Nanobody mutants against GrpE

A glutamine on a helix sits in the middle of the site, hydrogen-bonded to both a serine and a tyrosine of the starting nanobody. The target is the nucleotide exchange factor GrpE from Acidobacteriota. Every structure and effect here comes from a computed assessment of the interface, not from measurement.

Target: MSDAGEGLIDAESRIQERMEELERERSERSAGVLTDPEARRAVESLKLARKEFERQLSLTTHELRRRQLTEALAEVDRKLEEAMAKL

Starting nanobody: QVQLVESGGGLVQAGGSLRLSCAASGYTSSIDSMGWYRQAPGKERELVAGIILKYDITYYADSVKGRFTISRDNAKNTVYLQMNSLKPEDTAVYYCAASEDIADDSDYWGQGTQVTVSS

This is the structural model for those sequences.
Amino acid sequence: MSDAGEGLIDAESRIQERMEELERERSERSAGVLTDPEARRAVESLKLARKEFERQLSLTTHELRRRQLTEALAEVDRKLEEAMAKL
Amino acid sequence: QVQLVESGGGLVQAGGSLRLSCAASGYTSSIDSMGWYRQAPGKERELVAGIILKYDITYYADSVKGRFTISRDNAKNTVYLQMNSLKPEDTAVYYCAASEDIADDSDYWGQGTQVTVSS
């Protein structure tokens, strides 16, 4: 954005972002599906990551790589539990 | 090809801190993970910390949890390892590693940077 440092431009940008957020929330409520759309997106992304890491773990025989994948899967599972608790 | 360059190693007293950097160059668009490994004399190389770039998921060896933090800048070609509360047992050569596809078993490794923690 402008480097002029003008607060009016920043304030209008914040107002526009807030209006877009409200419109998105209204659309999601009328669809009758989501209670927390950011948590739902996080859950879907984490499920995709878990599937990919499990696939990679089943294919590699490299011991250091297997340890890397095992630690990554444990962290994905923790994040999934947290995100699913918000649904 | 991908090239990795580590920096930030050195000598530090126990309880101190160091920050390692790893800059990646070359065909970096296919890198899906980066991490730090270390090897002390007479020991096998072990994982320290890693990050899955697409999902920004970080993970750590149990021995460094709570003391070390892996991070990256927004350009995603550089990762950092902030090492706090260093112990003599952390003395090792630290290697940056990157992988395009974990199933390929082909990894890119840096030259290593020495970290020495004196008591």

Numbering is sequential along each chain, not by an antibody scheme. All changes are in the binder.

The first mutant combines p.Asp32Ser in CDR1 with p.Ile102Val in CDR3. Asp32 grazes target Gln56, and Ile102 rests against it. Predicted effect on GrpE binding: essentially none. The mutant cannot be placed reliably, so contacts offer no explanation. The starting design remains the current lead.

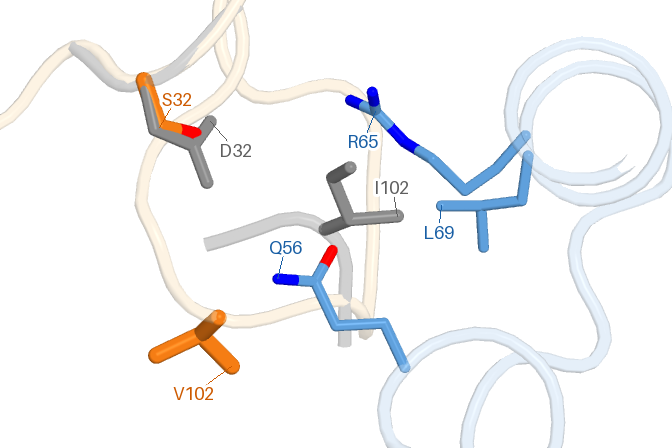
Changes p.Asp32Ser and p.Ile102Val overlaid on the earlier pose, with old side chains gray, new ones orange, and target Gln56, Arg65 and Leu69 blue. Throughout, dashed lines are the polar contacts of just the one model drawn; the text counts only contacts that most of the models share.

In CDR3, p.Ser99Tyr enlarges a residue that just reaches target Arg65. With this change, the binder is predicted to bind much as before. The ring lies against target Arg65 and Gln68, while Arg65 trades its salt bridge with binder Asp107 for one with Asp32. Gains and losses may cancel, and the change is not kept.

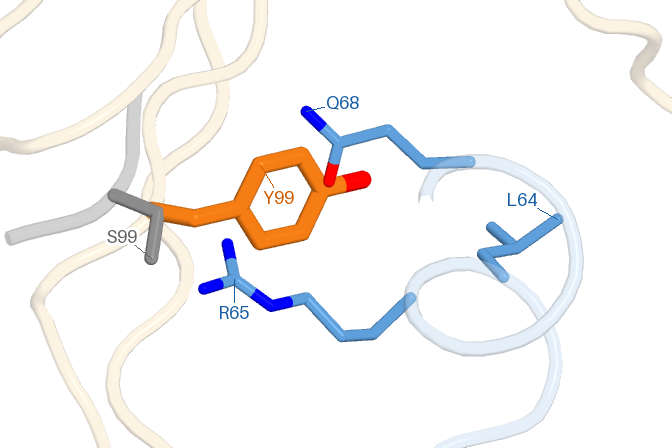
Change p.Ser99Tyr beside target Leu64, Arg65 and Gln68.

Next, p.Ile52Gly in CDR2 accompanies p.Asp105Asn in CDR3. Ile52 contacts target Phe53, and Asp105 hydrogen-bonds to target Thr60. The mutant is expected to show weaker binding than the current lead. No dependable pose emerges. Losing a hydrophobic side chain is a plausible cause, but the two changes cannot be separated.

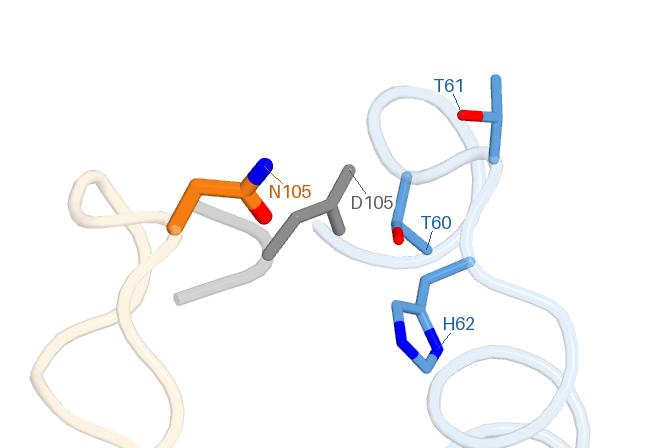
Change p.Asp105Asn overlaid on the earlier pose, near target Thr60, Thr61 and His62.

In CDR2, p.Tyr59His replaces a ring that hydrogen-bonds to target Gln68 and lies along Gln68, Glu71 and Ala72. Predicted effect on binding: neutral. Histidine touches the same residues without the hydrogen bond, suggesting that this bond adds little. Tyr59 stays.

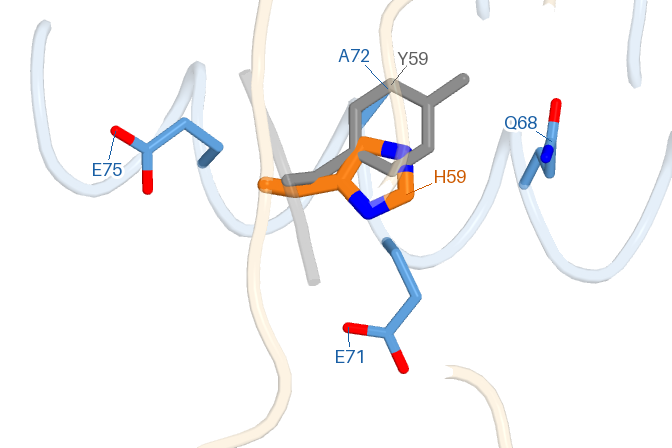
Change p.Tyr59His with target Gln68, Glu71, Ala72 and Glu75.

The change p.Ile52Phe makes the side chain against target Phe53 aromatic. With it, the modelled binder may well bind more avidly. Phe52 keeps that contact and adds target Gln68, Leu69 and Ala72, probably filling a largely nonpolar space between the helices. Binder Tyr37 also gains a hydrogen bond to target Gln68. This mutant becomes the current lead.

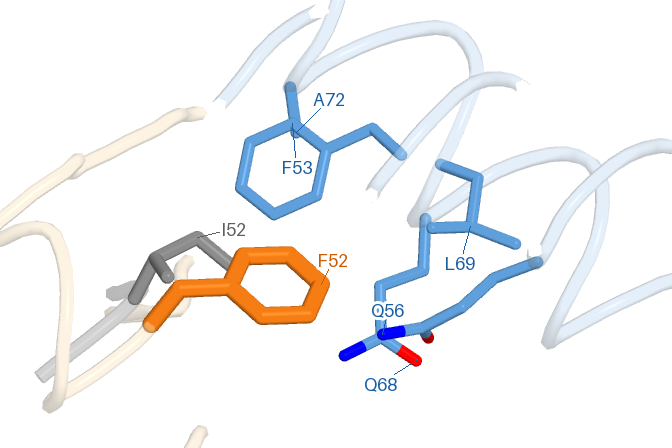
Change p.Ile52Phe among target Phe53, Gln68, Leu69 and Ala72.

At the same position, p.Phe52Leu swaps the ring spanning those residues for a branched chain. The mutant is predicted to show far weaker binding than the current lead. Its placement is uncertain, but with isoleucine also trailing phenylalanine, the ring's size and flatness seem to matter beyond hydrophobicity alone.

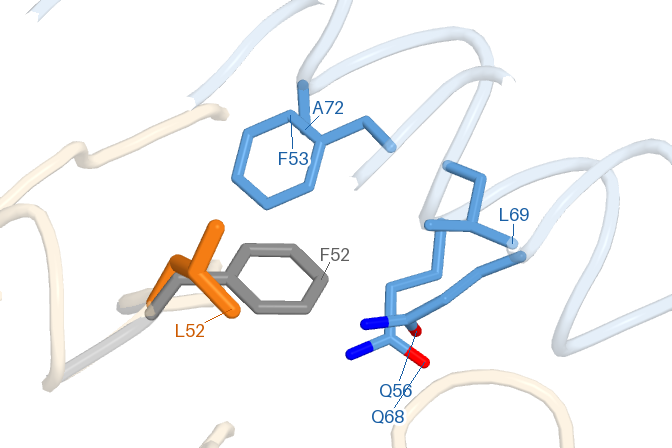
Change p.Phe52Leu overlaid on the earlier pose, with target Phe53, Gln68, Leu69 and Ala72.

In CDR1, p.Ser33Met lengthens a residue that now only brushes target Gln68. Computed effect on binding: unfavorable. Methionine reaches target Arg65 and Gln68, but binder Phe52 loses target Gln68, Leu69 and Ala72. The longer chain appears to crowd the ring out.

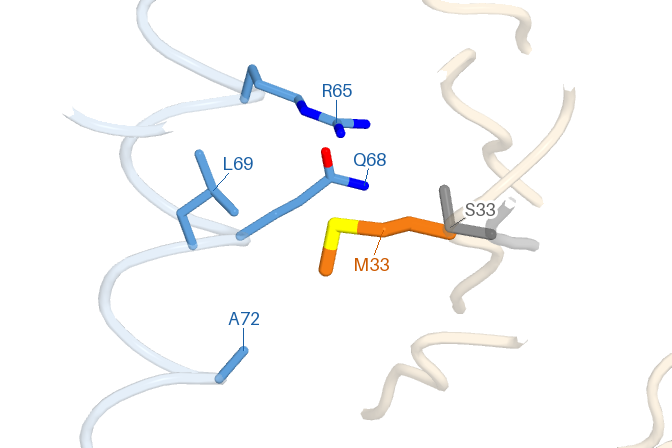
Change p.Ser33Met near target Arg65, Gln68, Leu69 and Ala72.

In CDR2, p.Ile57Leu moves the branch point of a side chain touching target Phe53, Glu75 and Val76. With this change, the binder is expected to bind less avidly. Leucine keeps Phe53 and Val76 but not Glu75. Binder Tyr37 loses its bond to target Gln68, and binder Tyr55 leaves target Leu48. Isoleucine's shape probably seats the loop better.

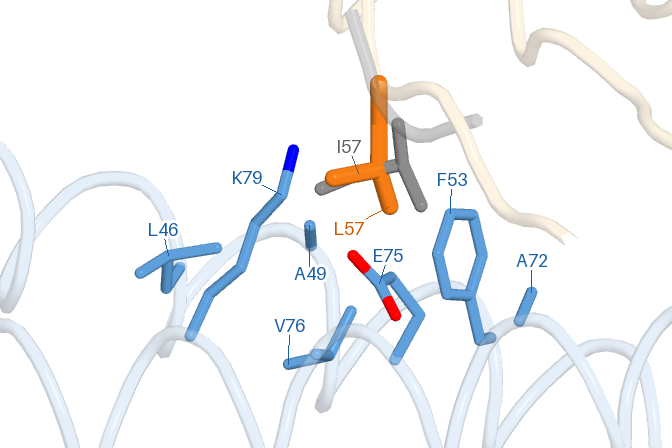
Change p.Ile57Leu with target Phe53, Glu75 and Val76.

Nearby, p.Tyr55Val replaces a ring covering target Leu48, Ala49, Glu52 and Phe53. The prediction for this mutant is weaker binding than the current lead. There is no trustworthy pose, though valine is presumably too short to cover that stretch of helix.

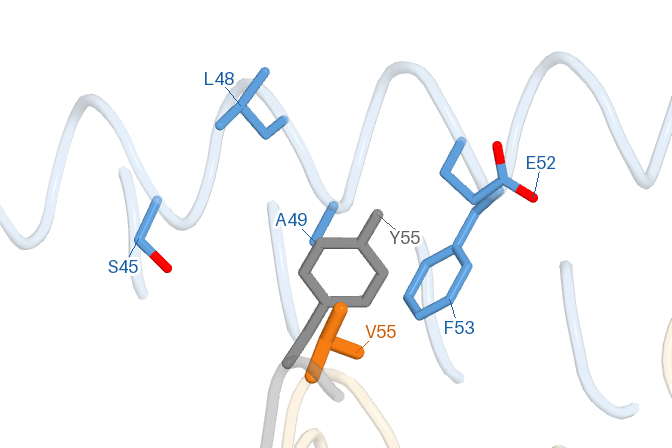
Change p.Tyr55Val facing target Leu48, Ala49, Glu52 and Phe53.

The change p.Ser99Glu puts an acid where serine skims target Arg65. Predicted effect on binding: none to speak of. Glu99 forms a salt bridge with that arginine, while binder Leu47 loses target Glu71. The cost of desolvating the charges may offset their attraction. Ser99 stays.

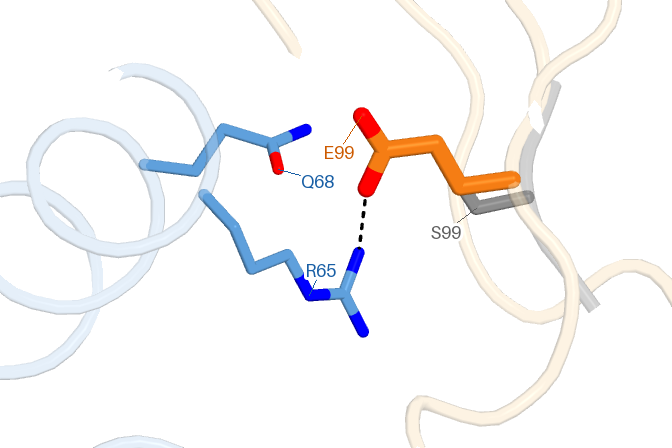
Change p.Ser99Glu beside target Arg65 and Gln68.

Back in CDR2, p.Tyr55Trp enlarges the ring over target Leu48, Ala49, Glu52 and Phe53. With it, the modelled binder may well hold GrpE more tightly. Tryptophan has the same partners, and binder Tyr37 loses its bond to target Gln68, so the contacts alone do not explain the gain. Broader coverage of the helix would fit both this result and the valine one. The mutant becomes the current lead.

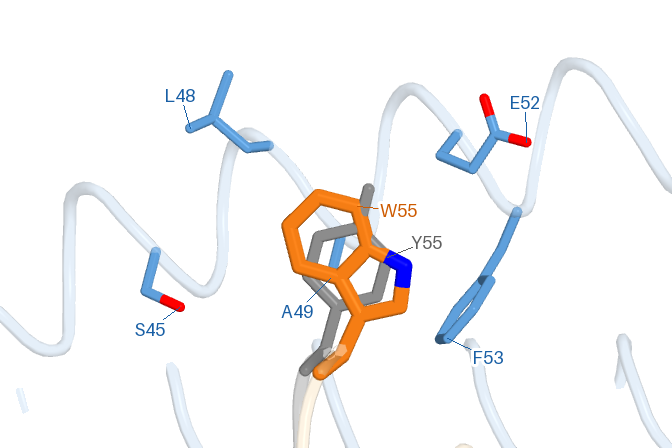
Change p.Tyr55Trp facing target Leu48, Ala49, Glu52 and Phe53.

The next mutant pairs p.Tyr59Met with p.Ser99Tyr. Tyr59 still bonds to target Gln68 and touches Glu71 and Ala72, while Ser99 lightly meets target Arg65 and Gln68. The pair is predicted to show far stronger binding than the current lead. Met59 keeps tyrosine's packing partners, and Tyr99 presses against target Arg65 and Gln68.

New hydrogen bonds join binder Asp32 to target Gln56, the binder's Met34 backbone to target Gln68, and binder Tyr37 to the target's Leu64 backbone. Flexible methionine may let the interface settle around the new ring. However, p.Ser99Tyr alone is neutral in the starting design and p.Tyr59Met is untested alone, so neither takes sole credit. Both are carried forward.

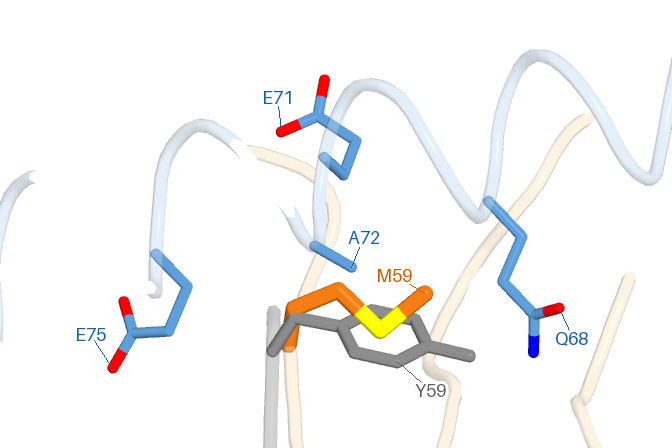
Change p.Tyr59Met with target Gln68, Glu71, Ala72 and Glu75.

In CDR2, p.Thr58Lys adds a positive charge at a residue in marginal contact with target Glu75. Computed effect on binding: neutral. Lysine stays equally marginal and forms no salt bridge, so the position probably lies too far out to matter. The change is not kept.

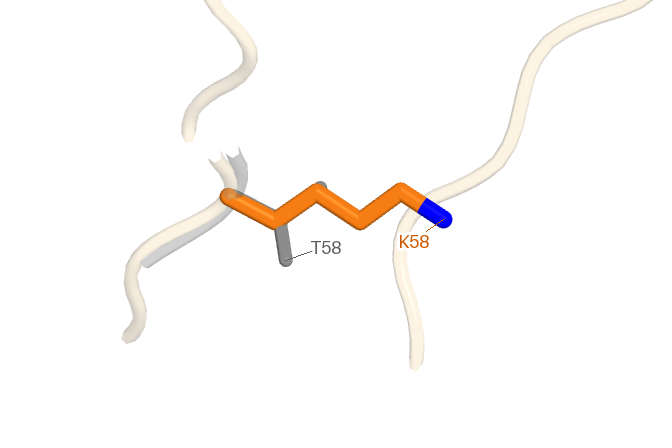
Change p.Thr58Lys, with the old binder overlaid on the new pose.

Another mutant joins p.Ile57Ala to p.Asp107Leu. Ile57 sits against target Phe53 and Val76, and CDR3's Asp107 against target His62. With both changes, the binder is predicted to bind far less avidly. Ala57 no longer reaches Val76, Leu107 still meets His62, and binder Arg45 loses target Leu64. Reduced hydrophobic packing is a likely cause, though either change could contribute.

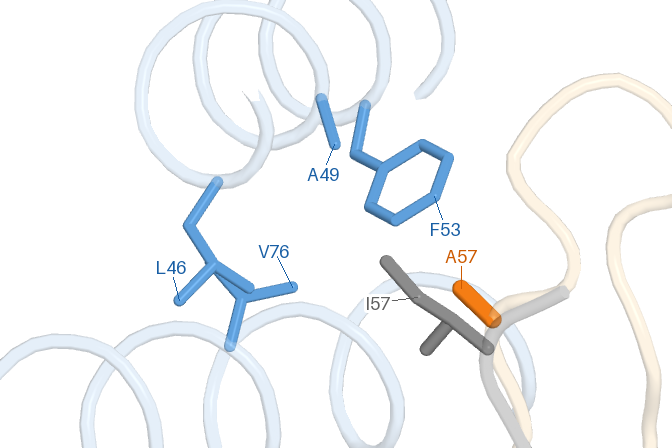
Change p.Ile57Ala near target Leu46, Ala49, Phe53 and Val76.

In CDR1, p.Met34Pro alters a residue whose backbone hydrogen-bonds to target Gln68. The mutant is expected to show weaker binding than the current lead. That bond disappears, as do those from binder Asp32 to target Gln56 and from binder Tyr37 to target Leu64. Proline lacks an amide hydrogen and restricts the backbone, which probably disturbs this network.

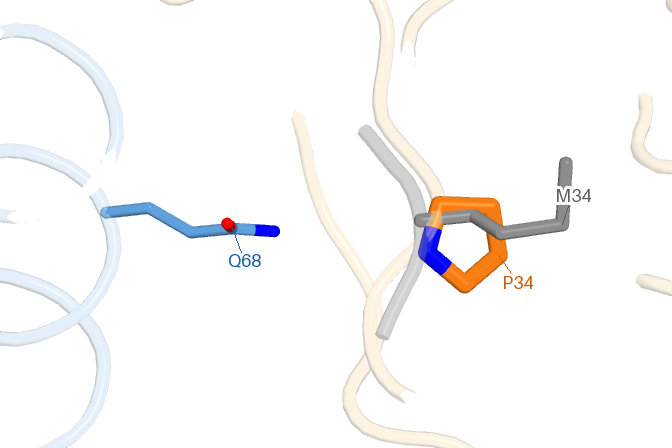
Change p.Met34Pro beside target Gln68.

In CDR3, p.Tyr99Asp exchanges the ring against target Arg65 and Gln68 for a short acid. Predicted effect on binding: unfavorable. Asp99 makes a salt bridge with Arg65 but loses Gln68, and binder Met34, Tyr37 and Glu100 lose hydrogen bonds to the target. In this background, the ring seems to support neighboring bonds in a way a charge pair does not.

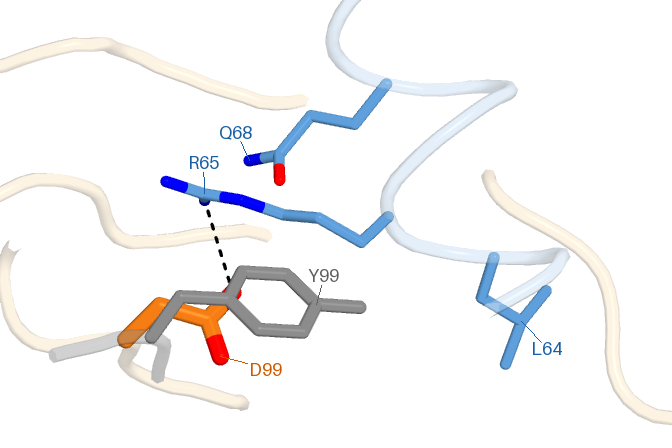
Change p.Tyr99Asp beside target Leu64, Arg65 and Gln68.

The best design overall carries p.Ile52Phe, p.Tyr55Trp, p.Tyr59Met and p.Ser99Tyr. Its interface is modelled with confidence, and its predicted binding is far better than that of the starting nanobody.

Final design: QVQLVESGGGLVQAGGSLRLSCAASGYTSSIDSMGWYRQAPGKERELVAGIFLKWDITMYADSVKGRFTISRDNAKNTVYLQMNSLKPEDTAVYYCAAYEDIADDSDYWGQGTQVTVSS

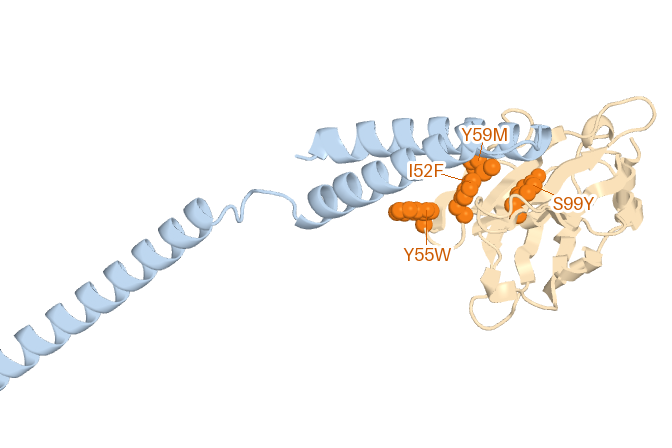
The final complex, with the target pale blue, the binder pale orange and the changed side chains as orange spheres.

Against this target, the predictions favor a hydrophobic CDR2 shaped to the two helices. That means phenylalanine at binder position 52 between target Phe53 and Ala72, a large aromatic at 55 over target Leu48 and Ala49, and isoleucine at 57 reaching target Val76. They also favor binder Met59 together with Tyr99 around target Gln68, with a small residue at binder position 33 and a backbone free to hydrogen-bond at 34. Binder framework residues Tyr37, Arg45 and Trp109 cover target Leu64, though none is varied here.

The predictions disfavor smaller aliphatic side chains in place of the binder's rings at 52 and 55, leucine at 57, bulk at 33, proline at 34 and aspartate in place of Tyr99. Complementary charges added at 58 or 99 bring no predicted gain.